Designing an antibody Fv against a TOBE domain protein

The target was a TOBE domain-containing protein from Sphingomonadaceae, possibly a single domain of it. Its binding site combined strands and loops with a short helix, offering both acidic side chains and small nonpolar ones.

Target sequence: MIEEADADGVTVRLPDGHAVRASVAGAAGATVTLGVRPEHLVPDAAGPFAGPVELFERLGPLSFAHLGARGAIGTVVAQLPGDRRVTLGETLAFGIAPDRVHLFGSDGRALPRLPA

Starting Fv: VH: DVQLQESGPSLVKPSQTLSLTCSVTGDSITSGFWSWIRKFPGNRLEYMGYVDGSGNTFYNPSLKSRISITRDTSKNQYYLDLNSVTTEDTATYYCANERDGYWGQGTLVTVSA VL: DIVLTQSPATLSVTPGNSVSLSCRASQSIDAFLHWYQQKSHESPRLLIKYVYLRLSGIPSRFRGRGRGTRFRLSINSVETEDFGMYFCQQRLNLNSTFGGGTKLEIK

Co-folded model of the target and the binder:
Amino acid sequence: MIEEADADGVTVRLPDGHAVRASVAGAAGATVTLGVRPEHLVPDAAGPFAGPVELFERLGPLSFAHLGARGAIGTVVAQLPGDRRVTLGETLAFGIAPDRVHLFGSDGRALPRLPA
Amino acid sequence: DVQLQESGPSLVKPSQTLSLTCSVTGDSITSGFWSWIRKFPGNRLEYMGYVDGSGNTFYNPSLKSRISITRDTSKNQYYLDLNSVTTEDTATYYCANERDGYWGQGTLVTVSA
Amino acid sequence: DIVLTQSPATLSVTPGNSVSLSCRASQSIDAFLHWYQQKSHESPRLLIKYVYLRLSGIPSRFRGRGRGTRFRLSINSVETEDFGMYFCQQRLNLNSTFGGGTKLEIK
């Protein structure tokens, strides 16, 4: 749900209580769906996308870590370098730049992006 | 209402190990990331490293093999050990939960003969 | 290491006026920049994450902007409680670094 909106974007409160900033136009109180691409997630101990690794896929030059869905967030998939070693159950955390966050309204349409 | 409190000696002799404790209340250290950061005279901040809720660590490469960050989940405490200290390690040491922006009050540790 | 250069080193302002603090990175850090405030005899307080995300309880007069290598923290209508040190921090990688700080003081 969008918690705050201003001229630079919106703050989205996730069901688990963490906040994400998105560079889109929107209205406080709106329920939205958040979309992120795995390659845009960056390892960050302070990041809002965190959880134990439940699945780890090695696909040649790339690897993908699937983080457990604790609460109502759902599964988060993050891309890692193919030579990165990750232990199942290890906790990873990721952040994302606000201009890489996509929000979709209840009609399935993407919220308008704000200029950089 | 998360609180972090540093404790330990305020004076350490050169070549000894600096050992500090961070006591955490209001949240469990079994989740999240629990850091040590220090501030030198002259306001320079240095990120030292962390231990996460699963016991994994990251250490600043500049501190290499001198640093160890450990925890005791039964006491909800985590620890800093910095080996072979010199006067250049004189600083105010903070423990922190960076995700939520909670820092301890800081403890000044002076390294002096 | 990613070097963060903050300017000016000291900024004197009369309460009620607005200011802008600069942080410049030696290489692109995208939007992985955070801002801290440290008042005298206090620990640092995280104000803003990821350039734009104000933490709970942070007044709306604090506003961040920037991307890549150039970032600014604006404080509209500075209040007496805002005086102190301000630091930027990059977290593009695990080896995080801080800027040297800007002291905001009463004119």
């Amino acid at each position: 749900m969008i918690e705050e909106a201003d001229a630079d974007g919106v703050t989205v409160r996730l069901p688990d209580g963490h906040a994400v900033r998105a560079s889109v136009a929107g209205a406080a109180g709106a329920t939205v769906t958040l979309g992120v691409r795995p390659e845009h997630l960056v390892p960050d101990a302070a990041g809002p996308f965190a959880g134990p690794v439940e699945l780890f896929e090695r696909l040649g030059p790339l690897s993908f870590a699937h983080l457990g869905a604790r609460g109502a967030i759902g599964t988060v998939v993050a891309q890692l370098p193919g030579d990165r070693r990750v232990t199942l159950g290890e906790t990873l955390a990721f952040g994302i730049a606000p201009d890489r966050v996509h929000l979709f309204g209840s009609d399935g349409r993407a919220l308008p992006r704000l200029p950089a | 209402d998360v609180q972090l409190q540093e404790s330990g000696p305020s004076l350490v002799k050169p070549s000894q190990t600096l050992s500090l404790t961070c006591s955490v209340t209001g949240d469990s250290i079994t989740s999240g990331f629990w850091s040590w950061i220090r501030k030198f005279p002259g306001n320079r901040l240095e990120y030292m490293g962390y231990v996460d809720g699963s016991g994994n660590t990251f250490y600043n490469p500049s501190l290499k093999s001198r640093i160890s960050i450990t925890r005791d989940t039964s006491k909800n405490q985590y620890y800093l050990d910095l080996n072979s200290v010199t006067t250049e390690d004189t600083a105010t040491y903070y423990c922190a939960n960076e995700r939520d922006g909670y820092w301890g009050q800081g403890t000044l540790v002076t390294v002096s003969a | 290491d990613i070097v963060l250069t903050q300017s000016p080193a000291t900024l004197s302002v009369t309460p009620g006026n607005s200011v802008s603090l600069s942080c410049r990175a030696s290489q692109s850090i995208d939007a992985f920049l955070h801002w801290y405030q440290q008042k005298s005899h206090e620990s640092p307080r995280l104000l803003i994450k990821y350039v734009y995300l104000r933490l709970s309880g942070i007044p709306s007069r604090f506003r961040g902007r920037g991307r890549g290598t150039r970032f600014r923290l604006s404080i509209n209508s500075v209040e007496t409680e805002d005086f102190g040190m301000y630091f930027c921090q990059q977290r593009l990688n695990l080896n995080s670094t801080f800027g040297g700080g800007t002291k905001l003081e009463i004119k």

Heavy- and light-chain residues carry the prefixes H: and L:, target residues carry none, and numbering is sequential along each chain. All structures and binding effects were model predictions, and experiments might show otherwise. Each step was compared with the baseline, the best design up to that point.

Step 1 paired H:p.Phe33Val with H:p.Tyr50Ile and was predicted to be very harmful. The CDR-H1 ring of H:Phe33 had rested on Ala45, Thr91 and Ala93, while H:Tyr50 in CDR-H2 also covered Ala45. The variant could not be placed reliably, perhaps because smaller, branched side chains left this patch poorly covered.

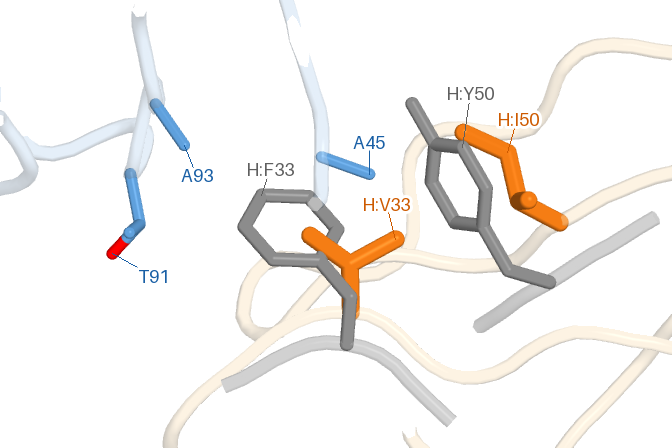
H:p.Phe33Val and H:p.Tyr50Ile near Ala45, Thr91 and Ala93, with old side chains gray, new ones orange and target residues blue. In every panel, a dashed line is a polar contact in that particular model; the text goes by what most predictions agree on, which may be fewer bonds.

Step 2, L:p.Ser96Pro, scored above the baseline and was kept. Neither residue at this CDR-L3 position touched the target consistently, but H:Arg99 gained a salt bridge to Asp16. Proline restricts the backbone and may have settled the neighbouring loops, although the contacts did not establish that link.

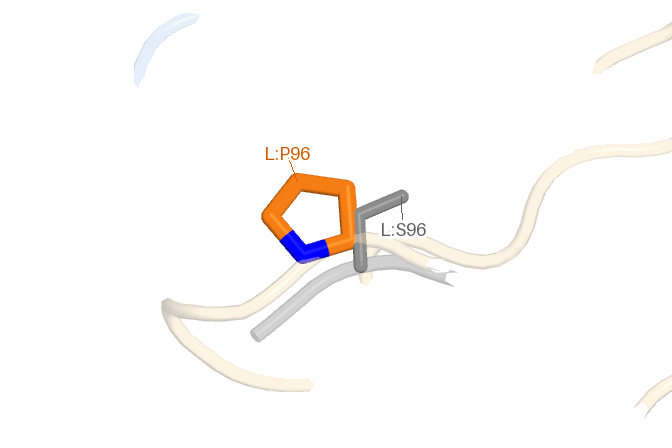
L:p.Ser96Pro, with no target residue close enough to draw.

In step 3, L:p.Tyr52Phe with L:p.Leu53Phe was predicted to diminish binding. In CDR-L2, L:Tyr52 had lain against Asp8, Arg21 and Pro98, whereas phenylalanine kept only Pro98. L:Phe53 retained the leucine's contacts with Thr11 and Ala19 and added Arg21. The tyrosine hydroxyl may have suited its charged neighbours, though the extra bulk next door could also have been responsible.

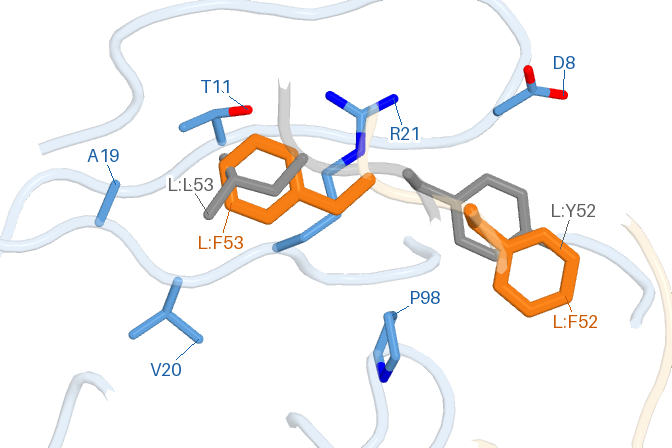
L:p.Tyr52Phe and L:p.Leu53Phe near Asp8, Thr11, Ala19, Arg21 and Pro98.

With H:p.Glu98Leu and H:p.Arg99Gln in step 4, the modelled interaction got weaker. In CDR-H3, H:Glu98 and its replacement both merely grazed Ala46. H:Gln99 still lay against His18 and Ala46 and bonded to the Gly47 backbone, but lacked arginine's Asp16 salt bridge and its hydrogen bonds to His18 and the Pro48 backbone. Elsewhere, L:Phe32 reached Ala97 and L:Arg54 lost its bridge to Asp6. A shorter, neutral side chain plausibly could not sustain arginine's network, though the two replacements were not separated.

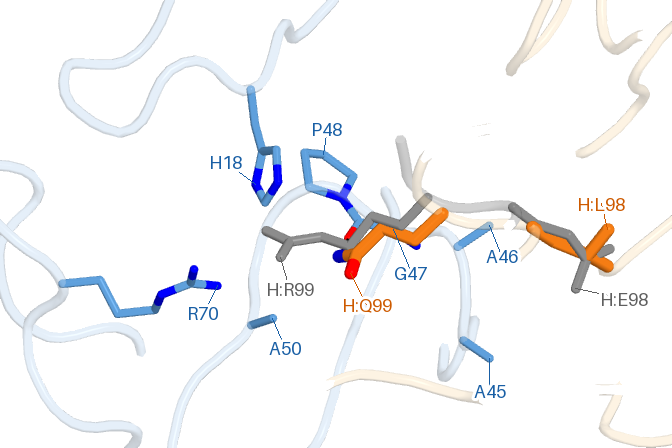
H:p.Glu98Leu and H:p.Arg99Gln near His18, Ala46, Gly47 and Pro48.

Step 5, L:p.Arg91Gly, was expected to hurt. This CDR-L3 arginine had pressed against Asp44 and Ala46 and formed a salt bridge with Asp44; glycine only brushed Pro43 and Asp44. H:Arg99 also lost its Asp16 bridge, and L:Tyr50 left Pro98. New contacts from H:Ser54, L:Lys49 and L:Tyr50 apparently could not compensate for leaving Asp44 without its charged partner.

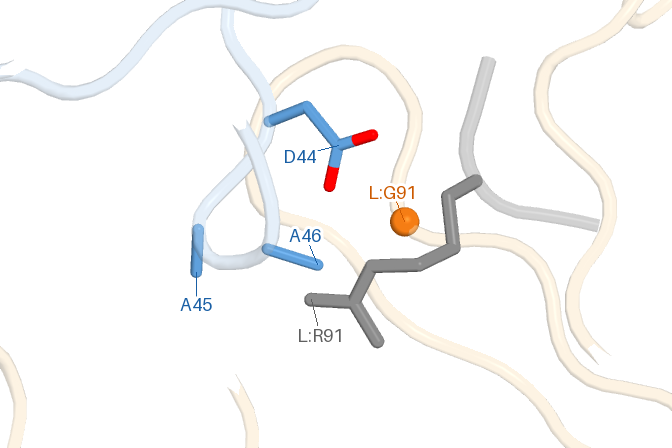
L:p.Arg91Gly beside Asp44, Ala45 and Ala46.

Step 6 combined L:p.Tyr50Arg and L:p.Leu53Arg and scored far below the baseline. In CDR-L2, L:Tyr50 had hydrogen-bonded to Asp44 while covering Pro48, Gly95 and Pro98, and L:Leu53 had sat on Thr11 and Ala19. No dependable binding arrangement emerged. Despite the acids nearby, these largely nonpolar spots probably suited flexible, charged side chains poorly.

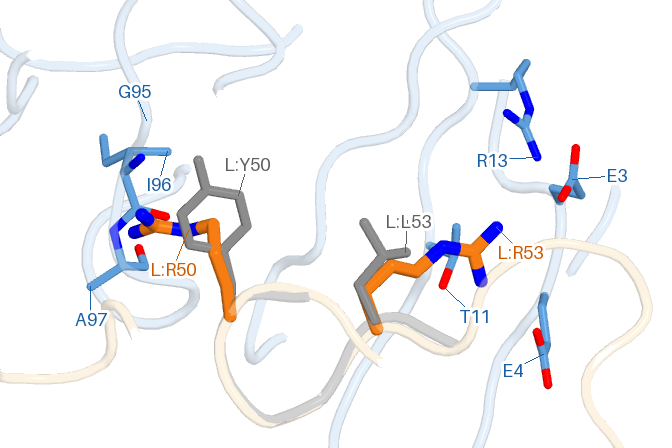
L:p.Tyr50Arg and L:p.Leu53Arg laid onto the earlier design's pose, near Thr11, Arg13, Gly95 and Ala97.

Step 7, L:p.Leu94Glu, was predicted to boost binding and became the baseline. The CDR-L3 leucine had touched Pro43. Glutamate preserved that contact and added a salt bridge to Arg84, so the benefit probably came from gaining a complementary charge without giving up packing.

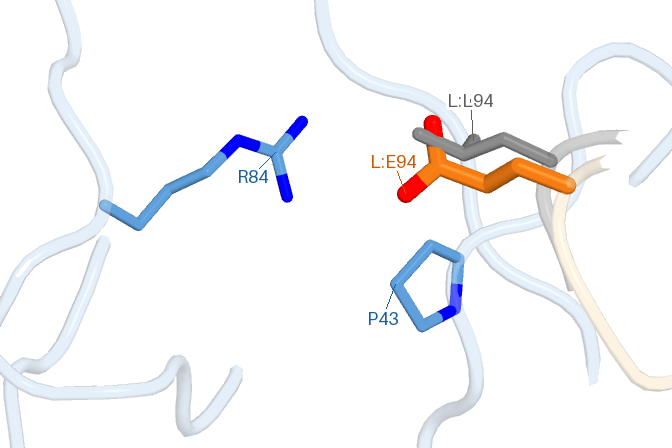
L:p.Leu94Glu beside Pro43 and Arg84.

In step 8, L:p.Asp30Ser was predicted to be harmless, scoring about level, and was not adopted. L:Asp30 in CDR-L1 had sat near the similarly charged Asp99, whereas serine just skimmed Ala97. Any repulsion it relieved was apparently minor.

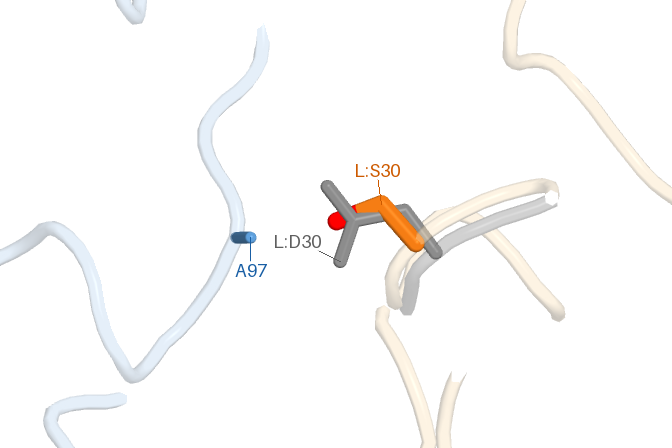
L:p.Asp30Ser near Ala97.

The modelled interaction got stronger in step 9, with H:p.Phe58Leu and L:p.Leu92Tyr, and both were carried forward. The CDR-H2 position made no lasting target contact before or after. In CDR-L3, L:Leu92 had only grazed Val42 and Pro43, while the larger tyrosine settled against Val42. Better coverage of that hydrophobic side chain was a plausible explanation, but neither replacement was tested alone.

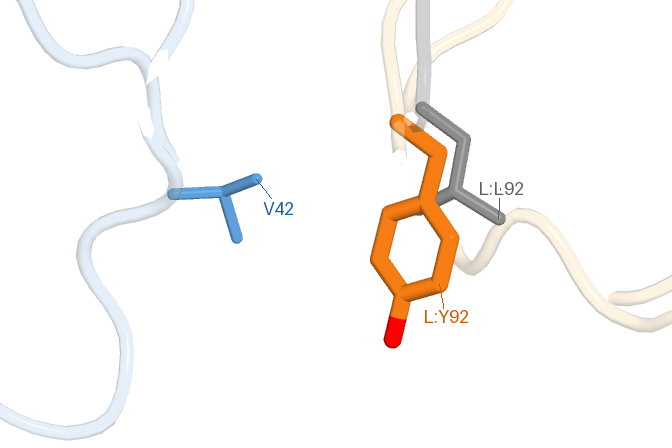
L:p.Leu92Tyr beside Val42.

Step 10, H:p.Ser31Thr, left predicted binding essentially unchanged, and the baseline stood. Neither small polar residue at this CDR-H1 position engaged the target steadily, so the added methyl group seemingly had nothing to meet.

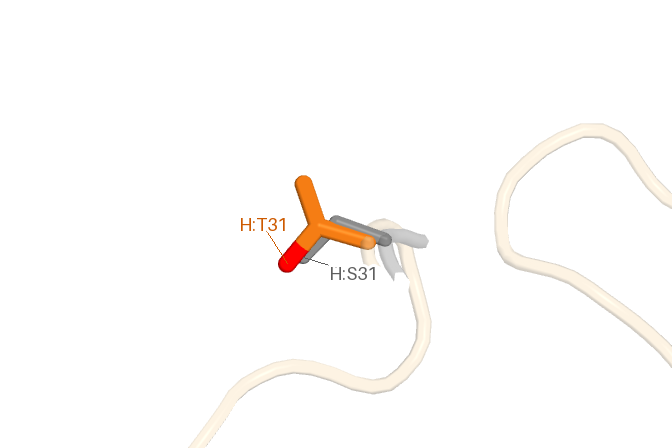
H:p.Ser31Thr, with no target residue within drawing range.

Step 11, H:p.Phe33Leu with L:p.Phe32Pro, was expected to hurt badly. H:Phe33 had covered Ala45, Thr91, Leu92 and Ala93, and L:Phe32 in CDR-L1 had covered Val42, Gly95 and Ile96. The model found no trustworthy placement for the variant. Both replacements removed a broad ring from a mostly nonpolar surface, and proline may also have distorted its loop.

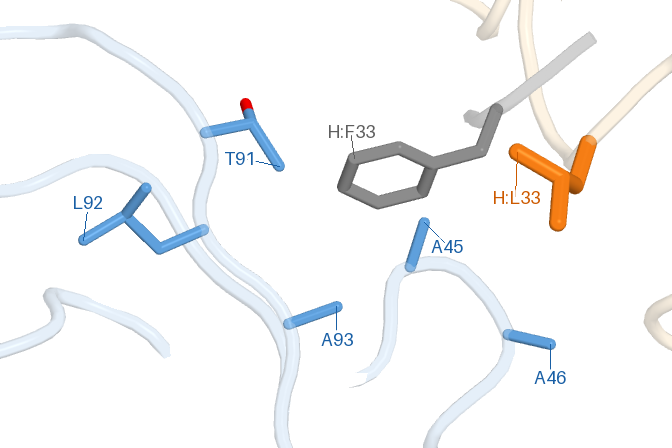
H:p.Phe33Leu near Ala45, Thr91, Leu92 and Ala93.

In step 12, H:p.Gly101Ala together with L:p.Asp30Ser was predicted to be helpful, and the pair entered the baseline. Neither glycine nor alanine at the CDR-H3 position held a target contact. L:Ser30 again removed the negative charge near Asp99 and lightly touched Ala97. Since serine alone had been neutral on an earlier baseline, alanine may have contributed, perhaps by stiffening its loop, but the contacts left the gain unexplained.

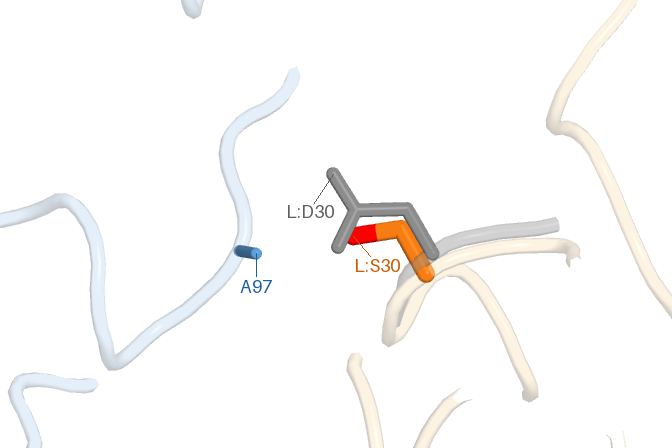
L:p.Asp30Ser beside Ala97.

Step 13, H:p.Ser31Thr with L:p.Asn93Thr, scored about the same as the baseline and was set aside. Neither the CDR-H1 nor the CDR-L3 position had a stable target partner, before or after. H:Asn56 lost a hydrogen bond to Glu90 with no evident net cost.

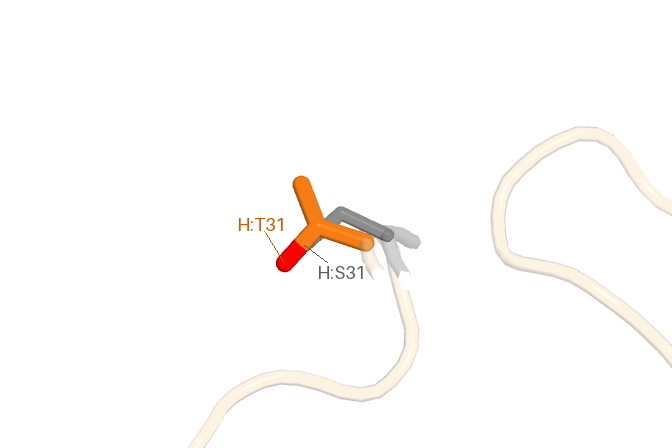
H:p.Ser31Thr, with no target residue near enough to show.

Step 14, L:p.Arg91Leu, was predicted to diminish binding sharply. Arginine's packing on Asp44 and Ala46 and its bridge to Asp44 gave way to a complex that could not be modelled with confidence. Like glycine, leucine offered no positive charge, and it may have fared worse by also crowding the carboxylate with nonpolar bulk.

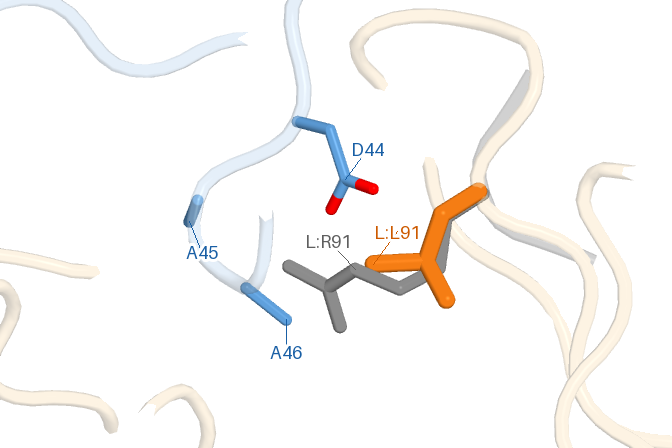
L:p.Arg91Leu beside Asp44, Ala45 and Ala46.

Step 15 applied H:p.Ser31Thr alone to the current baseline and was predicted to be neutral, so serine stayed. Once more, neither residue made a persistent contact with the target.

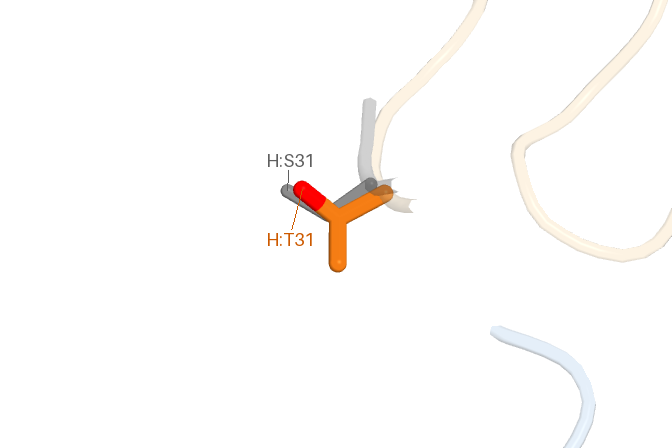
H:p.Ser31Thr, with no target residue in close range.

Step 16, H:p.Tyr50Ile with H:p.Arg99His, scored below the baseline. Isoleucine scarcely reached Ala45, which tyrosine had covered. Histidine kept only the packing on His18, losing Ala46 and arginine's hydrogen bonds to His18 and the Gly47 and Pro48 backbone. H:Glu98 gained contact with Ala45, but the hydrogen bonds from H:Asn56 to Glu90 and H:Asp100 to His18 disappeared. Shorter reach at either position could have explained the decline.

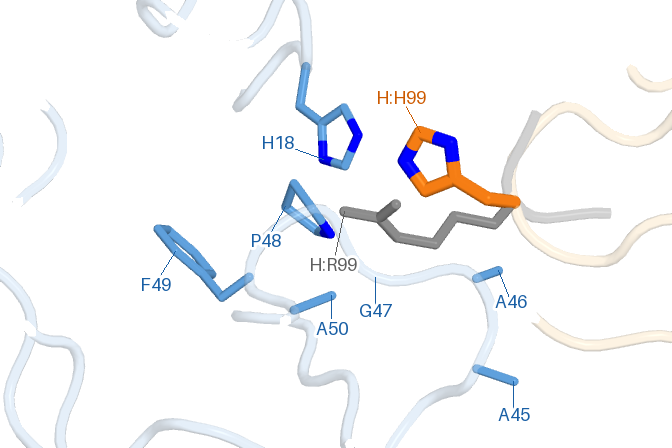
H:p.Arg99His near His18, Ala46, Gly47 and Pro48.

In step 17, H:p.Phe33Tyr and H:p.Arg99Lys made the modelled interaction much weaker. Tyrosine kept Ala45 and Ala93 and hydrogen-bonded to the Thr91 and Ala93 backbone, but no longer packed against Thr91 or Leu92. Lysine retained only the packing on His18. H:Glu98 reached Ala45, while H:Asp100 lost its bond to His18 and L:Tyr92 left Val42. The hydroxyl may have displaced the ring, and lysine's amine apparently could not reproduce the bonds of arginine's broad guanidinium group; their separate costs were unknown.

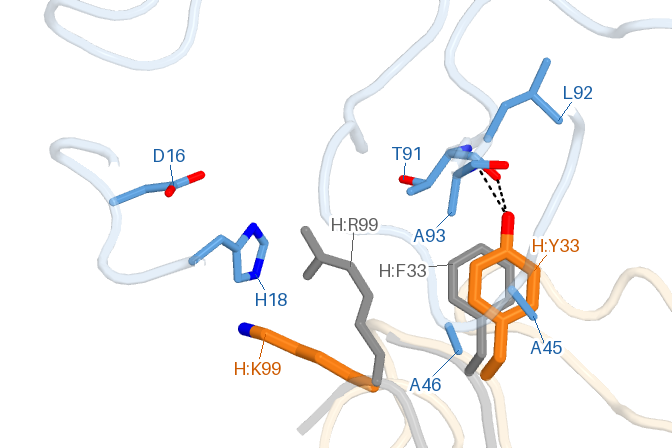
H:p.Phe33Tyr and H:p.Arg99Lys near His18, Ala45, Ala46, Thr91, Leu92 and Ala93.

The best design was the one from step 12, carrying H:p.Phe58Leu, H:p.Gly101Ala, L:p.Asp30Ser, L:p.Leu92Tyr, L:p.Leu94Glu and L:p.Ser96Pro. It scored far above the starting Fv, and its interface was predicted with confidence.

Final Fv: VH: DVQLQESGPSLVKPSQTLSLTCSVTGDSITSGFWSWIRKFPGNRLEYMGYVDGSGNTLYNPSLKSRISITRDTSKNQYYLDLNSVTTEDTATYYCANERDAYWGQGTLVTVSA VL: DIVLTQSPATLSVTPGNSVSLSCRASQSISAFLHWYQQKSHESPRLLIKYVYLRLSGIPSRFRGRGRGTRFRLSINSVETEDFGMYFCQQRYNENPTFGGGTKLEIK

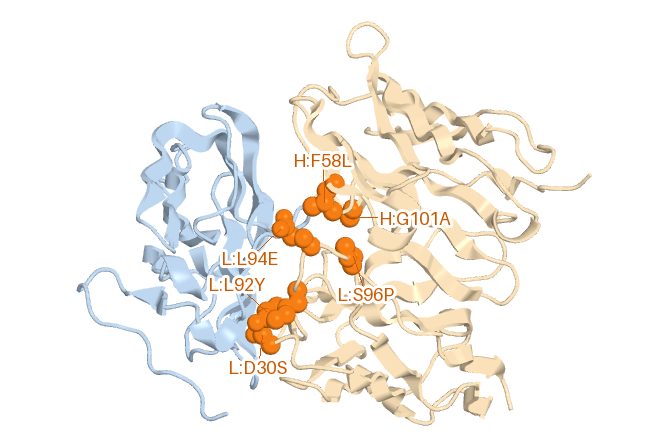
The whole final complex, with the target pale blue, the binder pale orange and side chains that differ from the start as orange spheres.

The predictions favored aromatic rings over the target's nonpolar patches: H:Phe33 and H:Tyr50 around Ala45, L:Phe32 and L:Tyr92 around Val42, and L:Tyr50 and L:Tyr52 around Pro98, with L:Leu53 on Thr11 and Ala19. They also favored H:Arg99, which reached both His18 and the Gly47 and Pro48 backbone. All of this evidence came from paired replacements. Single replacements gave firmer support for L:Arg91 against Asp44, L:Glu94 against Arg84 and L:Pro96 away from direct contact. Salt bridges from L:Arg54, L:Arg63 and L:Arg67 to the target's acids were present in the best design but never directly tested.

The changes to avoid, according to the predictions, were shrinking the contacting rings, putting arginine on the nonpolar spots under CDR-L2, and removing the positive charge facing Asp44. Even conservative swaps, phenylalanine to tyrosine together with arginine to lysine, were disfavored where the original side chains already fitted the target closely.